Reading an antibody interface with a cyanobacterial nitrate reductase

The target is a nitrate reductase from Cyanophyceae, or possibly one domain of it.

Target sequence: MSFSLGKQFQKASSEKTKQIKQWIYQALEIDDEISISLSQLQCTEPGCPPIETVINVMTNPVQQYKIHKSIAEIEYTDISLLKQNK

The binder is an antibody Fv, with chains VH and VL.

Starting design: VH: QVQLVESGGGVVRPGRSLRLSCAASGFTFSYSAMNWVRQAPGKGLEWVAYINHDGSNKYYRDSVKGRFTISRDDSKNTLYLQMNSLRTEDTAVYYCARGPIDDFDDGVQAFVMDVWGLGTTVTVSS VL: DIVMTQSPLSLSVTPGEPASISCRSSQSLLDSDGNNLLDWYLQKPGHSPQLLIYLASVRFSGVPDRFSGSGSGTEYTLKISRVEAEDVGVYYCMQDRGSTITFGQGTKLEIK

The predicted pose of the binder on its target:
């Protein structure tokens, strides 16, 4: 996404995003050849916080996880809890 | 419920102007980037313009640069498209579409348009 | 601009049978993180477009699992494992890898 509309503002997000991806690789024991993407979307369900982060582990099929926080608010404990739910 | 409703379309002669509006409800408008996408009669989808969450970044397809201006008013939950010097090839249904959340702390985002309006019709003819 | 070319442009399918739609880009859609920056949208007759697939293979929330996306680089495929009547419409691929967003020409899916 070097020329994507949103990509040019990713320098600082690259650091937090890299950290979160490292946590995901560790906590979910994912092979480092497998790509991980993070997407920040708005949750529309009643009672849901307005922001959710969707984690896509690009296996076949894709494994998807949701955290009802912005990327900036995610901590290691949020990631470690994903393993407990699996 | 999440909703986008466009208005302001009409029939105009070439060289005239129109201003489109897109009223947003059911979500936090100020978090999202927004898009205009158009569709000429019997044709496919064509991206027109993008604005990020605070309006600091705006991008346009080449054929509308200098003629169209995208803007937003977060106090009214409304997206705008000012269309000047209209041409017959601008004839289309114009959709507004919700883009991804712009991360204030530099989050990585996949670009999606996950909510679309109903569209408003612009006809430019002699 | 990155040119997106879909094939076929029209497709008739018997209900319950599979369908496959191809999308080819004039440049790689792979970003530096290894993601393929391609979406699939469906526009049902008389409706606005709706998101189906993003990042080439991720189903958007609420999209049935009979829809699957695959591909990398310059070639991508949308598959419907068992077509239903509600799947009728025009399917568009879209890229956001370049400096502008572009769509394919669309593929019309009809029921025989």
């Amino acid at each position: 996404m070097s020329f994507s509309l949103g990509k040019q503002f990713q320098k600082a997000s690259s650091e937090k995003t890299k950290q979160i991806k490292q946590w995901i690789y560790q906590a979910l024991e994912i092979d480092d050849e497998i790509s991980i993407s993070l997407s920040q979307l708005q949750c529309t369900e009643p009672g849901c916080p307005p922001i959710e982060t969707v984690i896509n582990v690009m296996t076949n099929p894709v494994q998807q996880y949701k955290i009802h926080k912005s990327i900036a608010e995610i901590e290691y404990t949020d990631i470690s809890l994903l393993k407990q739910n699996k | 419920q999440v909703q986008l409703v466009e208005s302001g379309g009409g029939v105009v002669r070439p060289g005239r102007s129109l201003r489109l509006s897109c009223a947003a409800s059911g979500f936090t408008f100020s978090y999202s980037a927004m898009n205009w996408v158009r569709q000429a009669p019997g044709k496919g989808l064509e991206w027109v313009a993008y604005i990020n969450h605070d309006g600091s970044n705006k991008y346009y397809r080449d054929s509308v640069k200098g003629r169209f201006t995208i803007s937003r008013d977060d106090s009214k939950n409304t997206l705008y498209l000012q269309m000047n010097s209209l041409r017959t090839e601008d004839t289309a249904v114009y959709y507004c579409a919700r883009g991804p959340i712009d991360d204030f702390d530099d989050g990585v985002q996949a670009f999606v348009m996950d909510v679309w309006g109903l569209g408003t019709t612009v006809t430019v003819s002699s | 601009d990155i040119v997106m070319t879909q094939s076929p442009l029209s497709l008739s399918v018997t209900p319950g049978e599979p369908a496959s739609i191809s999308c080819r880009s004039s440049q790689s859609l792979l970003d530096s993180d290894g993601n393929n920056l391609l979406d699939w949208y469906l526009q049902k007759p008389g409706h606005s477009p709706q998101l189906l697939i993003y990042l080439a293979s991720v189903r958007f929330s609420g999209v049935p699992d009979r829809f699957s996306g695959s591909g990398s680089g310059t070639e991508y495929t949308l598959k419907i494992s068992r077509v239903e009547a509600e799947d009728v419409g025009v399917y568009y691929c879209m890229q956001d890898r370049g400096s502008t967003i572009t769509f394919g020409q669309g593929t019309k899916l009809e029921i025989k």

The site includes the target's N-terminal stretch from S2 to T17, a largely strand segment from S35 to Q42, and residues further along, including I51, N56 and M58. Numbering is sequential along each chain. Binder residues are marked VH or VL, and unmarked residues belong to the target.

All structures and outcomes here are computed predictions for the interface, not measurements. Each step mutates the parent, meaning the best design so far, and is compared with it.

1. Problem: In VL, what follows from S to L at position 57 and R to F at position 97? The serine only grazes target M58 and V62, and the arginine grazes S4. Solution: Predicted affinity increases, and both mutations are kept. VL L57 and VL L55 now pack against M58, while VL F97 just reaches G6. Nonpolar cover for the methionine plausibly helps, though neither mutation is tested alone.

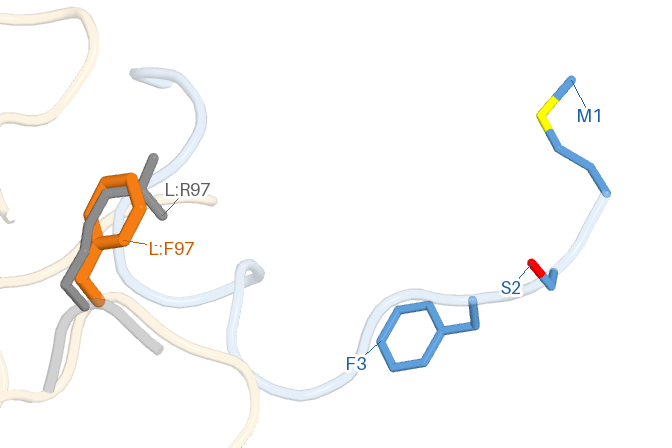
VL R to F at position 97, with the old side chain gray, the new one orange, and target M1, S2 and F3 blue. Only one of the repeated predictions is pictured each time, with dashes for its possible hydrogen bonds; a bond that most other predictions lack is treated as absent in the text.

2. Problem: VH I101 pairs its backbone with target Q40 and packs against Q40, L41, Q42 and I51, while VH V108 brushes Q10 and S13. What do I to V at position 101 and V to G at position 108 do? Solution: The variant is more likely to bind, by the model, and becomes the parent. VH V101 retains the isoleucine's contacts, and VH G108 lightly touches K11, S13, S37 and L38. Hydrogen bonds appear from VH D106 to S14 and VL N35 to S35. Smaller residues may let CDR-H3 settle more comfortably.

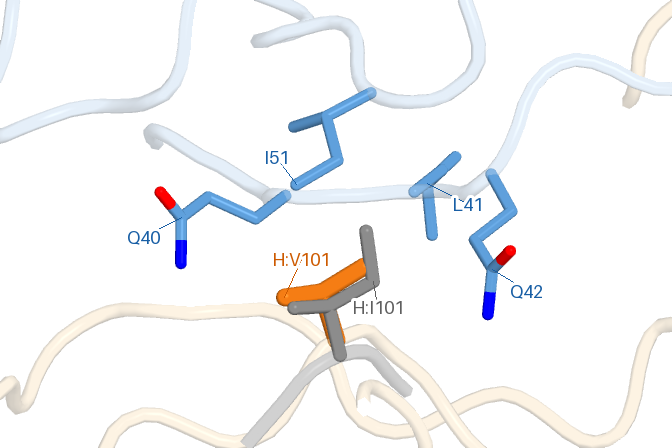
VH I to V at position 101, beside target Q40, L41, Q42 and I51.

3. Problem: VH D106 hydrogen-bonds to target S14 and T17 and rests against S14, whereas VL T100 has no lasting contact. What comes of VH D to E at position 106 with VL T to S at position 100? Solution: Predicted affinity is about the same, so the parent stays. VH E106 keeps the bond to T17 but leaves S14, suggesting some tolerance for a longer acid.

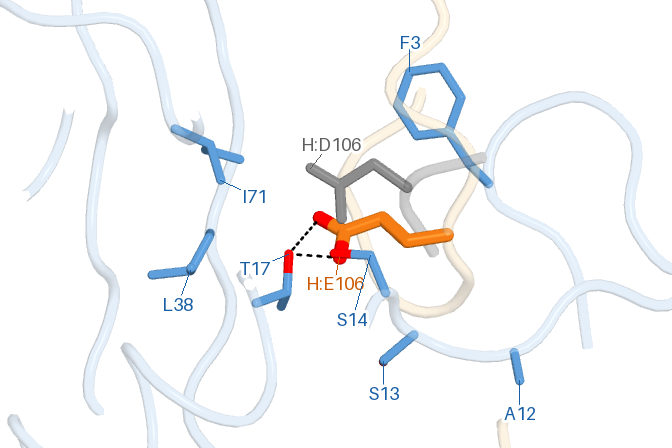
VH D to E at position 106, with target residues including S13, S14 and T17.

4. Problem: VH V112 scarcely reaches target L41. How does V to L at position 112 fare? Solution: Predicted affinity increases, and the leucine is carried forward. It packs against L41, while VH A110 trades a hydrogen bond to S39 for backbone pairing with L38, and VH D102 bonds to Q40. The longer nonpolar side chain probably fills a gap beside the target strand.

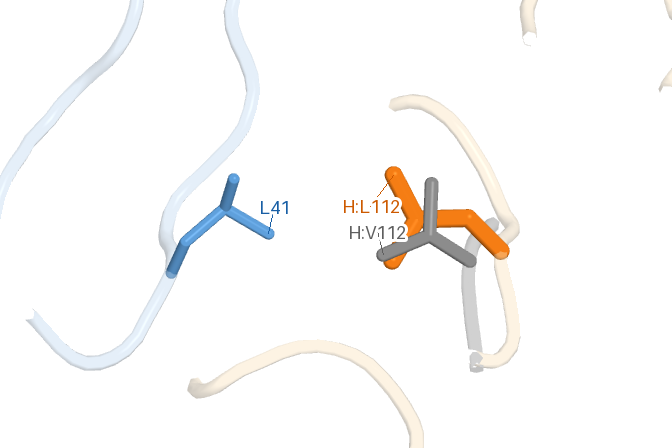
VH V to L at position 112, next to target L41.

5. Problem: VH Q109 lies against target I71. What happens with Q to G at position 109? Solution: The model finds binding about as likely as before, and the glycine is not adopted. VH G109 skims L38 and S39 in a shifted pose, where VH D106 packs against S13 and T17 instead of S14. Gains and losses across the loop may cancel.

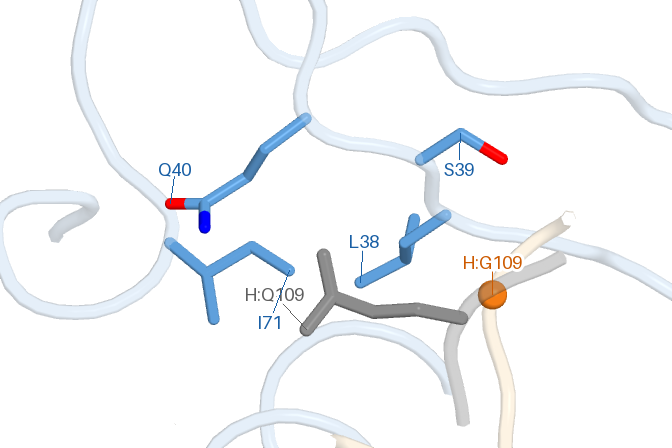
VH Q to G at position 109, with target L38, S39, Q40 and I71.

6. Problem: VH F104 brushes target K11, and VH A110 pairs its backbone with L38. What is the effect of F to N at position 104 with A to I at position 110? Solution: Binding becomes more likely, by the model, and both mutations join the parent. VH N104 makes a backbone hydrogen bond to K11, VH I110 packs against S39, and VH P100 meets L41. Replacing a little-used aromatic ring and adding bulk beside the strand could each contribute.

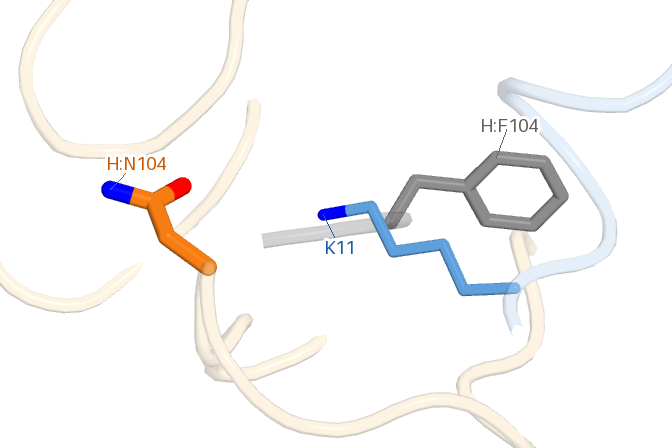
VH F to N at position 104 near target K11, with the old binder laid onto the new pose.

7. Problem: VH N104 has its backbone bond to target K11, and VL D31 has no stable partner in this parent. What do VH N to Q at position 104 and VL D to T at position 31 change? Solution: Predicted affinity holds roughly level, and the parent is unchanged. Neither new residue keeps contact with the target, so the K11 bond may contribute little by itself.

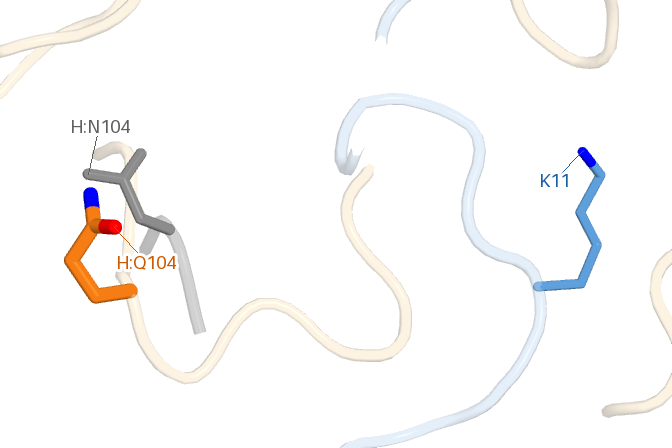
VH N to Q at position 104, shown with target K11.

8. Problem: VH N57 makes no consistent contact, while VH V101 sits against target Q40, L41, Q42 and I51. How do N to D at position 57 and V to L at position 101 fare? Solution: Predicted affinity decreases sharply, and both are discarded. VH L101 keeps the packing partners and backbone pairing, but loses a further backbone bond to Q40. That hardly explains so large a drop. Leucine's shape or the added charge could be responsible.

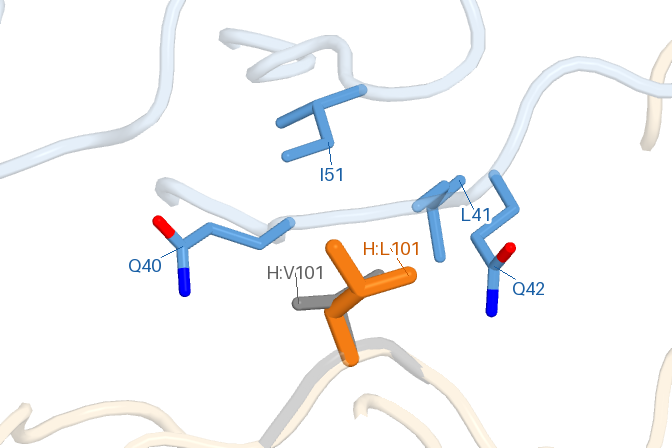
VH V to L at position 101, among target Q40, L41, Q42 and I51.

9. Problem: VH T28 makes a backbone hydrogen bond to target Q42, and VL V58 nestles among N56, M58 and V62. What follows from VH T to Y at position 28 with VL V to F at position 58? Solution: By the model, this variant is far less likely to bind, so the parent stands. Its placement is too uncertain to read contacts from. Either aromatic ring might crowd a site that suits a small side chain.

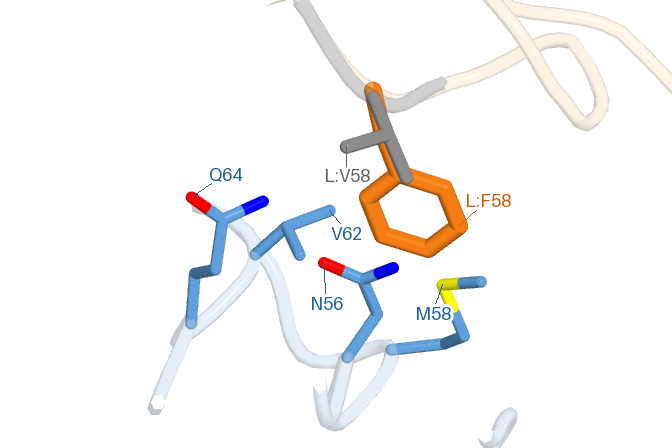
VL V to F at position 58, laid onto the parent's pose, with target N56, M58, V62 and Q64.

10. Problem: VH D102 grazes target Q40, and VH F111 packs against F9. What results from D to H at position 102 and F to I at position 111? Solution: Predicted affinity decreases, and neither is kept. VH H102 still only grazes Q40, VH I111 loses steady contact, and VH P100 leaves L41. Lost aromatic packing is a plausible cause, although the histidine may share the blame.

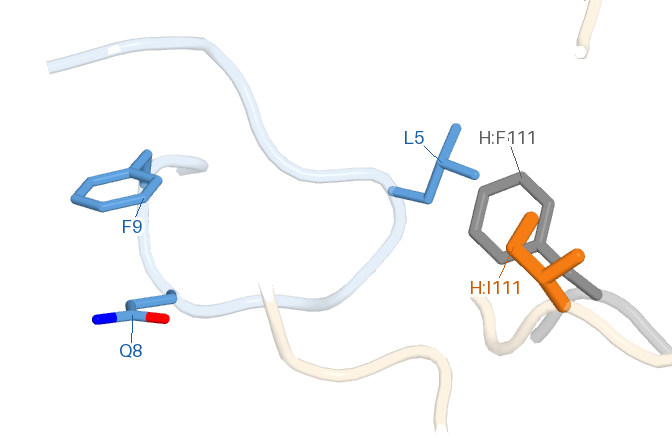
VH F to I at position 111, with target L5, Q8 and F9.

11. Problem: VL I101 has no persistent target contact in this parent. What does I to Y at position 101 do? Solution: The model makes binding less likely, and the isoleucine stays. VL Y101 reaches K7, but VH P100 loses its packing with L41 and VL G34 its backbone bond to S35. Accommodating the ring may disturb the fit elsewhere.

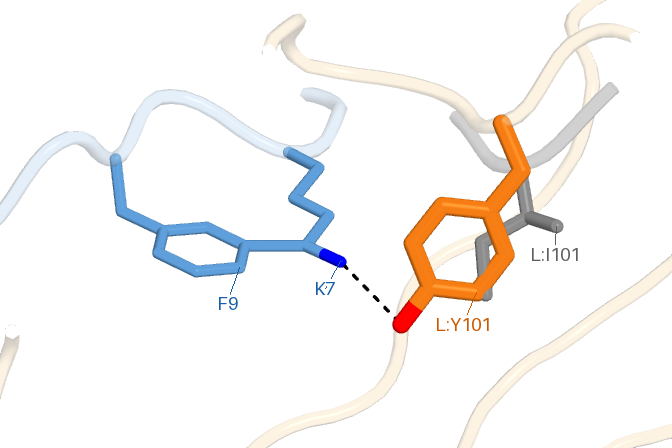
VL I to Y at position 101, with target K7 and F9.

12. Problem: VL L55 rests against target M58, while VL S99 lightly touches L5, G6 and F9. What about L to D at position 55 with S to P at position 99? Solution: Predicted affinity decreases, and the pair is set aside. VL D55 hydrogen-bonds to S37 instead of covering M58, VL P99 packs against F9, and VL V58 leaves V62. Charge may suit this nonpolar patch poorly, or proline may constrain CDR-L3 unfavorably.

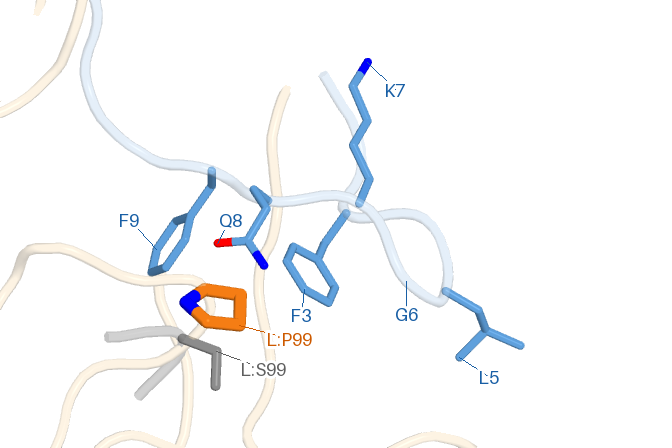
VL S to P at position 99, with target F3 and L5 through F9.

13. Problem: VL L37 has no persistent contact with the target. How does L to Y at position 37 fare? Solution: Predicted affinity increases, making this the parent. VL Y37 packs against K7 and VH Q109 against Q10, although VL D33 gives up a salt bridge with K21. The ring probably offers a broad surface for the lysine's long side chain. Since the tyrosine in step 11 also reaches K7, where the ring is anchored seems to matter.

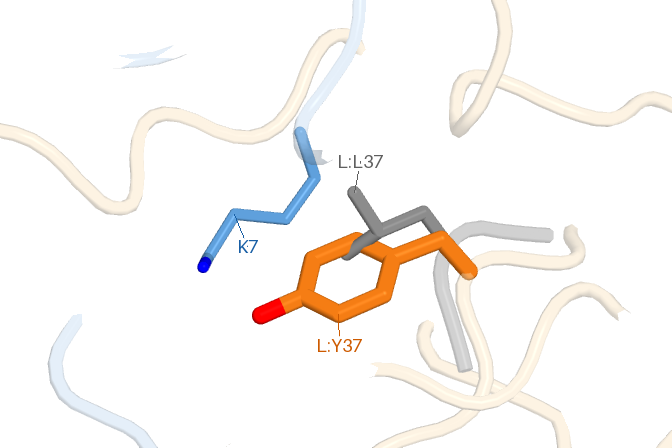
VL L to Y at position 37, beside target K7.

14. Problem: VH V101 bonds through its backbone to target Q40 and packs against Q40, L41, Q42 and I51. What happens with V to M at position 101? Solution: The variant is less likely to bind, by the model, and valine remains. VH M101 retains Q40 and I51 but loses L41 and Q42, and CDR-H3 sheds contacts with Q10, A12 and S14. Together with steps 2 and 8, this suggests a preference for a compact, beta-branched residue, a shape that suits strand pairing.

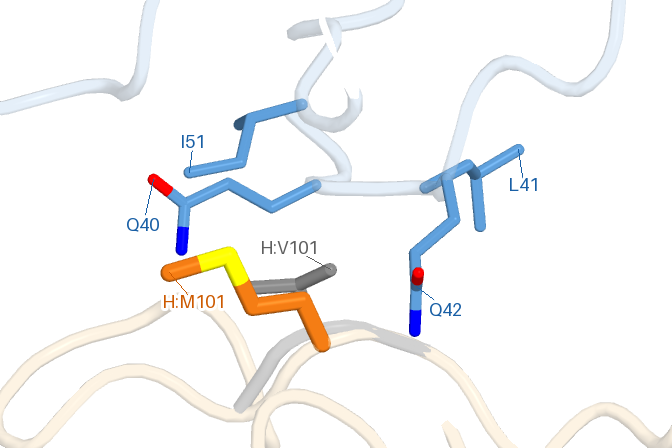
VH V to M at position 101, with target Q40, L41, Q42 and I51.

15. Problem: VH L112 packs against target L41. What is the effect of L to T at position 112? Solution: Predicted affinity decreases, so leucine is retained. VH T112 makes no steady contact, and VH V101 loses a backbone bond to Q40. Like the earlier valine, threonine is probably too short here, and it is also more polar.

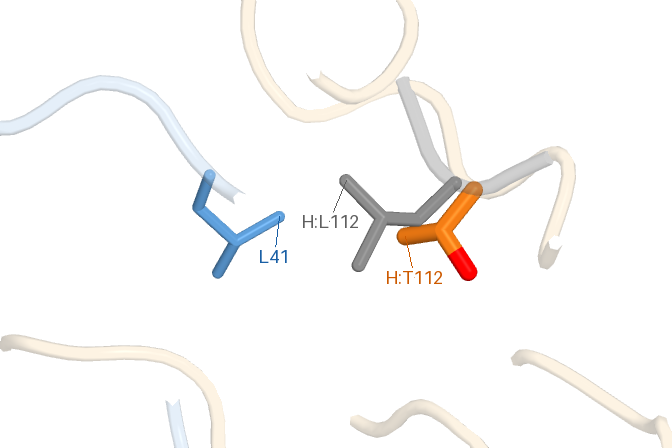
VH L to T at position 112, shown with target L41.

16. Problem: VH D103 skims target Q40, and VH L112 lies against L41. What do D to Y at position 103 and L to F at position 112 bring? Solution: Binding is much less likely, by the model, and both are dropped. VH Y103 makes a backbone bond to Q40 and packs against I51, while VH F112 covers S39 and L41. However, VH P100 leaves L41 and VH N104 loses its bond to K11. Either ring may distort the loop at a cost that outweighs the new contacts.

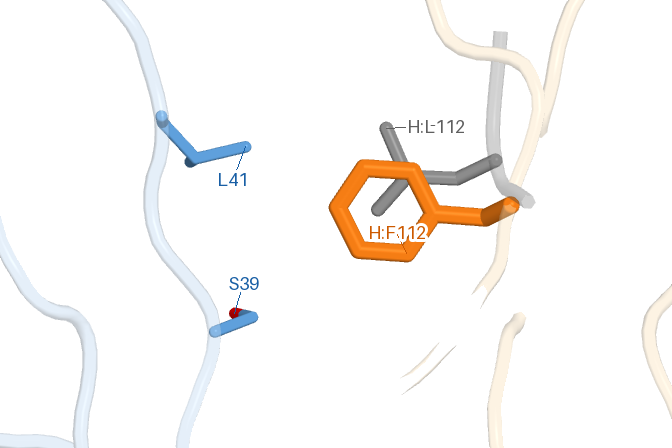
VH L to F at position 112, beside target S39 and L41.

17. Problem: VL D33 forms a salt bridge with target K7, and VL Y54 hydrogen-bonds to N56. What follows from D to Q at position 33 and Y to V at position 54? Solution: Predicted affinity decreases greatly, leaving the parent in place. The pose shifts, VL Q33 bonds to K21 instead, and VL V54 has no stable partner. Losing either polar anchor could account for the result.

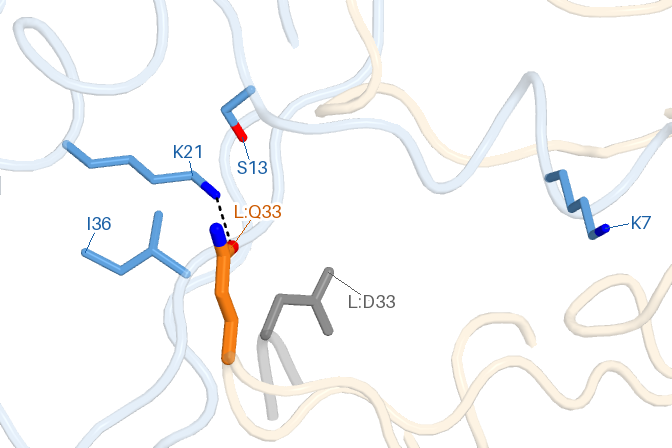
VL D to Q at position 33, with target K7, S13, K21 and I36.

18. Problem: VL D33 pairs its charge with target K7. What does D to S at position 33 do alone? Solution: Predicted affinity decreases steeply, and the aspartate stays. VL S33 merely brushes S35, while VH Y59 loses contact with F3 and VH N104 its bond to K11. The negative charge probably helps hold the target's N-terminal stretch in place, which also fits step 17.

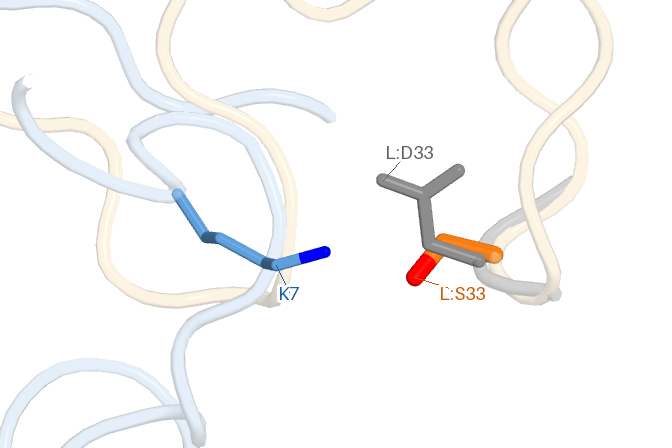
VL D to S at position 33, shown with target K7.

The best design is the variant from step 13, which also carries the mutations of steps 1, 2, 4 and 6. Its modelled interface is confident, and it is far more likely to bind than the start, by the model.

Final design: VH: QVQLVESGGGVVRPGRSLRLSCAASGFTFSYSAMNWVRQAPGKGLEWVAYINHDGSNKYYRDSVKGRFTISRDDSKNTLYLQMNSLRTEDTAVYYCARGPVDDNDDGGQIFLMDVWGLGTTVTVSS VL: DIVMTQSPLSLSVTPGEPASISCRSSQSLLDSDGNNYLDWYLQKPGHSPQLLIYLALVRFSGVPDRFSGSGSGTEYTLKISRVEAEDVGVYYCMQDFGSTITFGQGTKLEIK

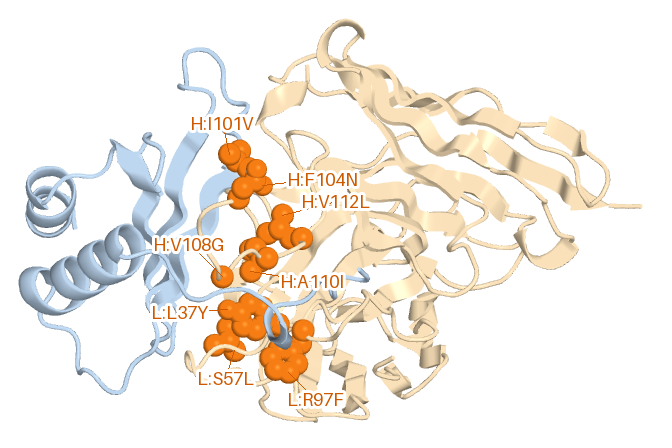
The whole final complex, with the target pale blue, the binder pale orange, and side chains that differ from the start as orange spheres.

Along the target strand from S39 to Q42, the predictions favor backbone pairing supported by closely sized nonpolar side chains. The clearest cases are compact VH V101 against Q40 to Q42 and I51, and VH L112 reaching L41. VH I110 packs alongside, although its own contribution is not isolated.

At target K7, they favor an acid at VL position 33 and a tyrosine ring at VL position 37. Around M58, the preferred design places aliphatic VL L55, VL L57 and VL V58, with VL Y54 bonding to N56, but that evidence comes from paired mutations. Aromatic VH Y50, VH Y59 and VH F111 pack against target L5.

The predictions argue against removing the charge at VL position 33, putting methionine at VH position 101, shortening VH L112, or placing tyrosine at VL position 101. Extra aromatic bulk at already packed positions also calls for caution. A new contact is best judged together with whatever the rest of the interface gives up to make room for it.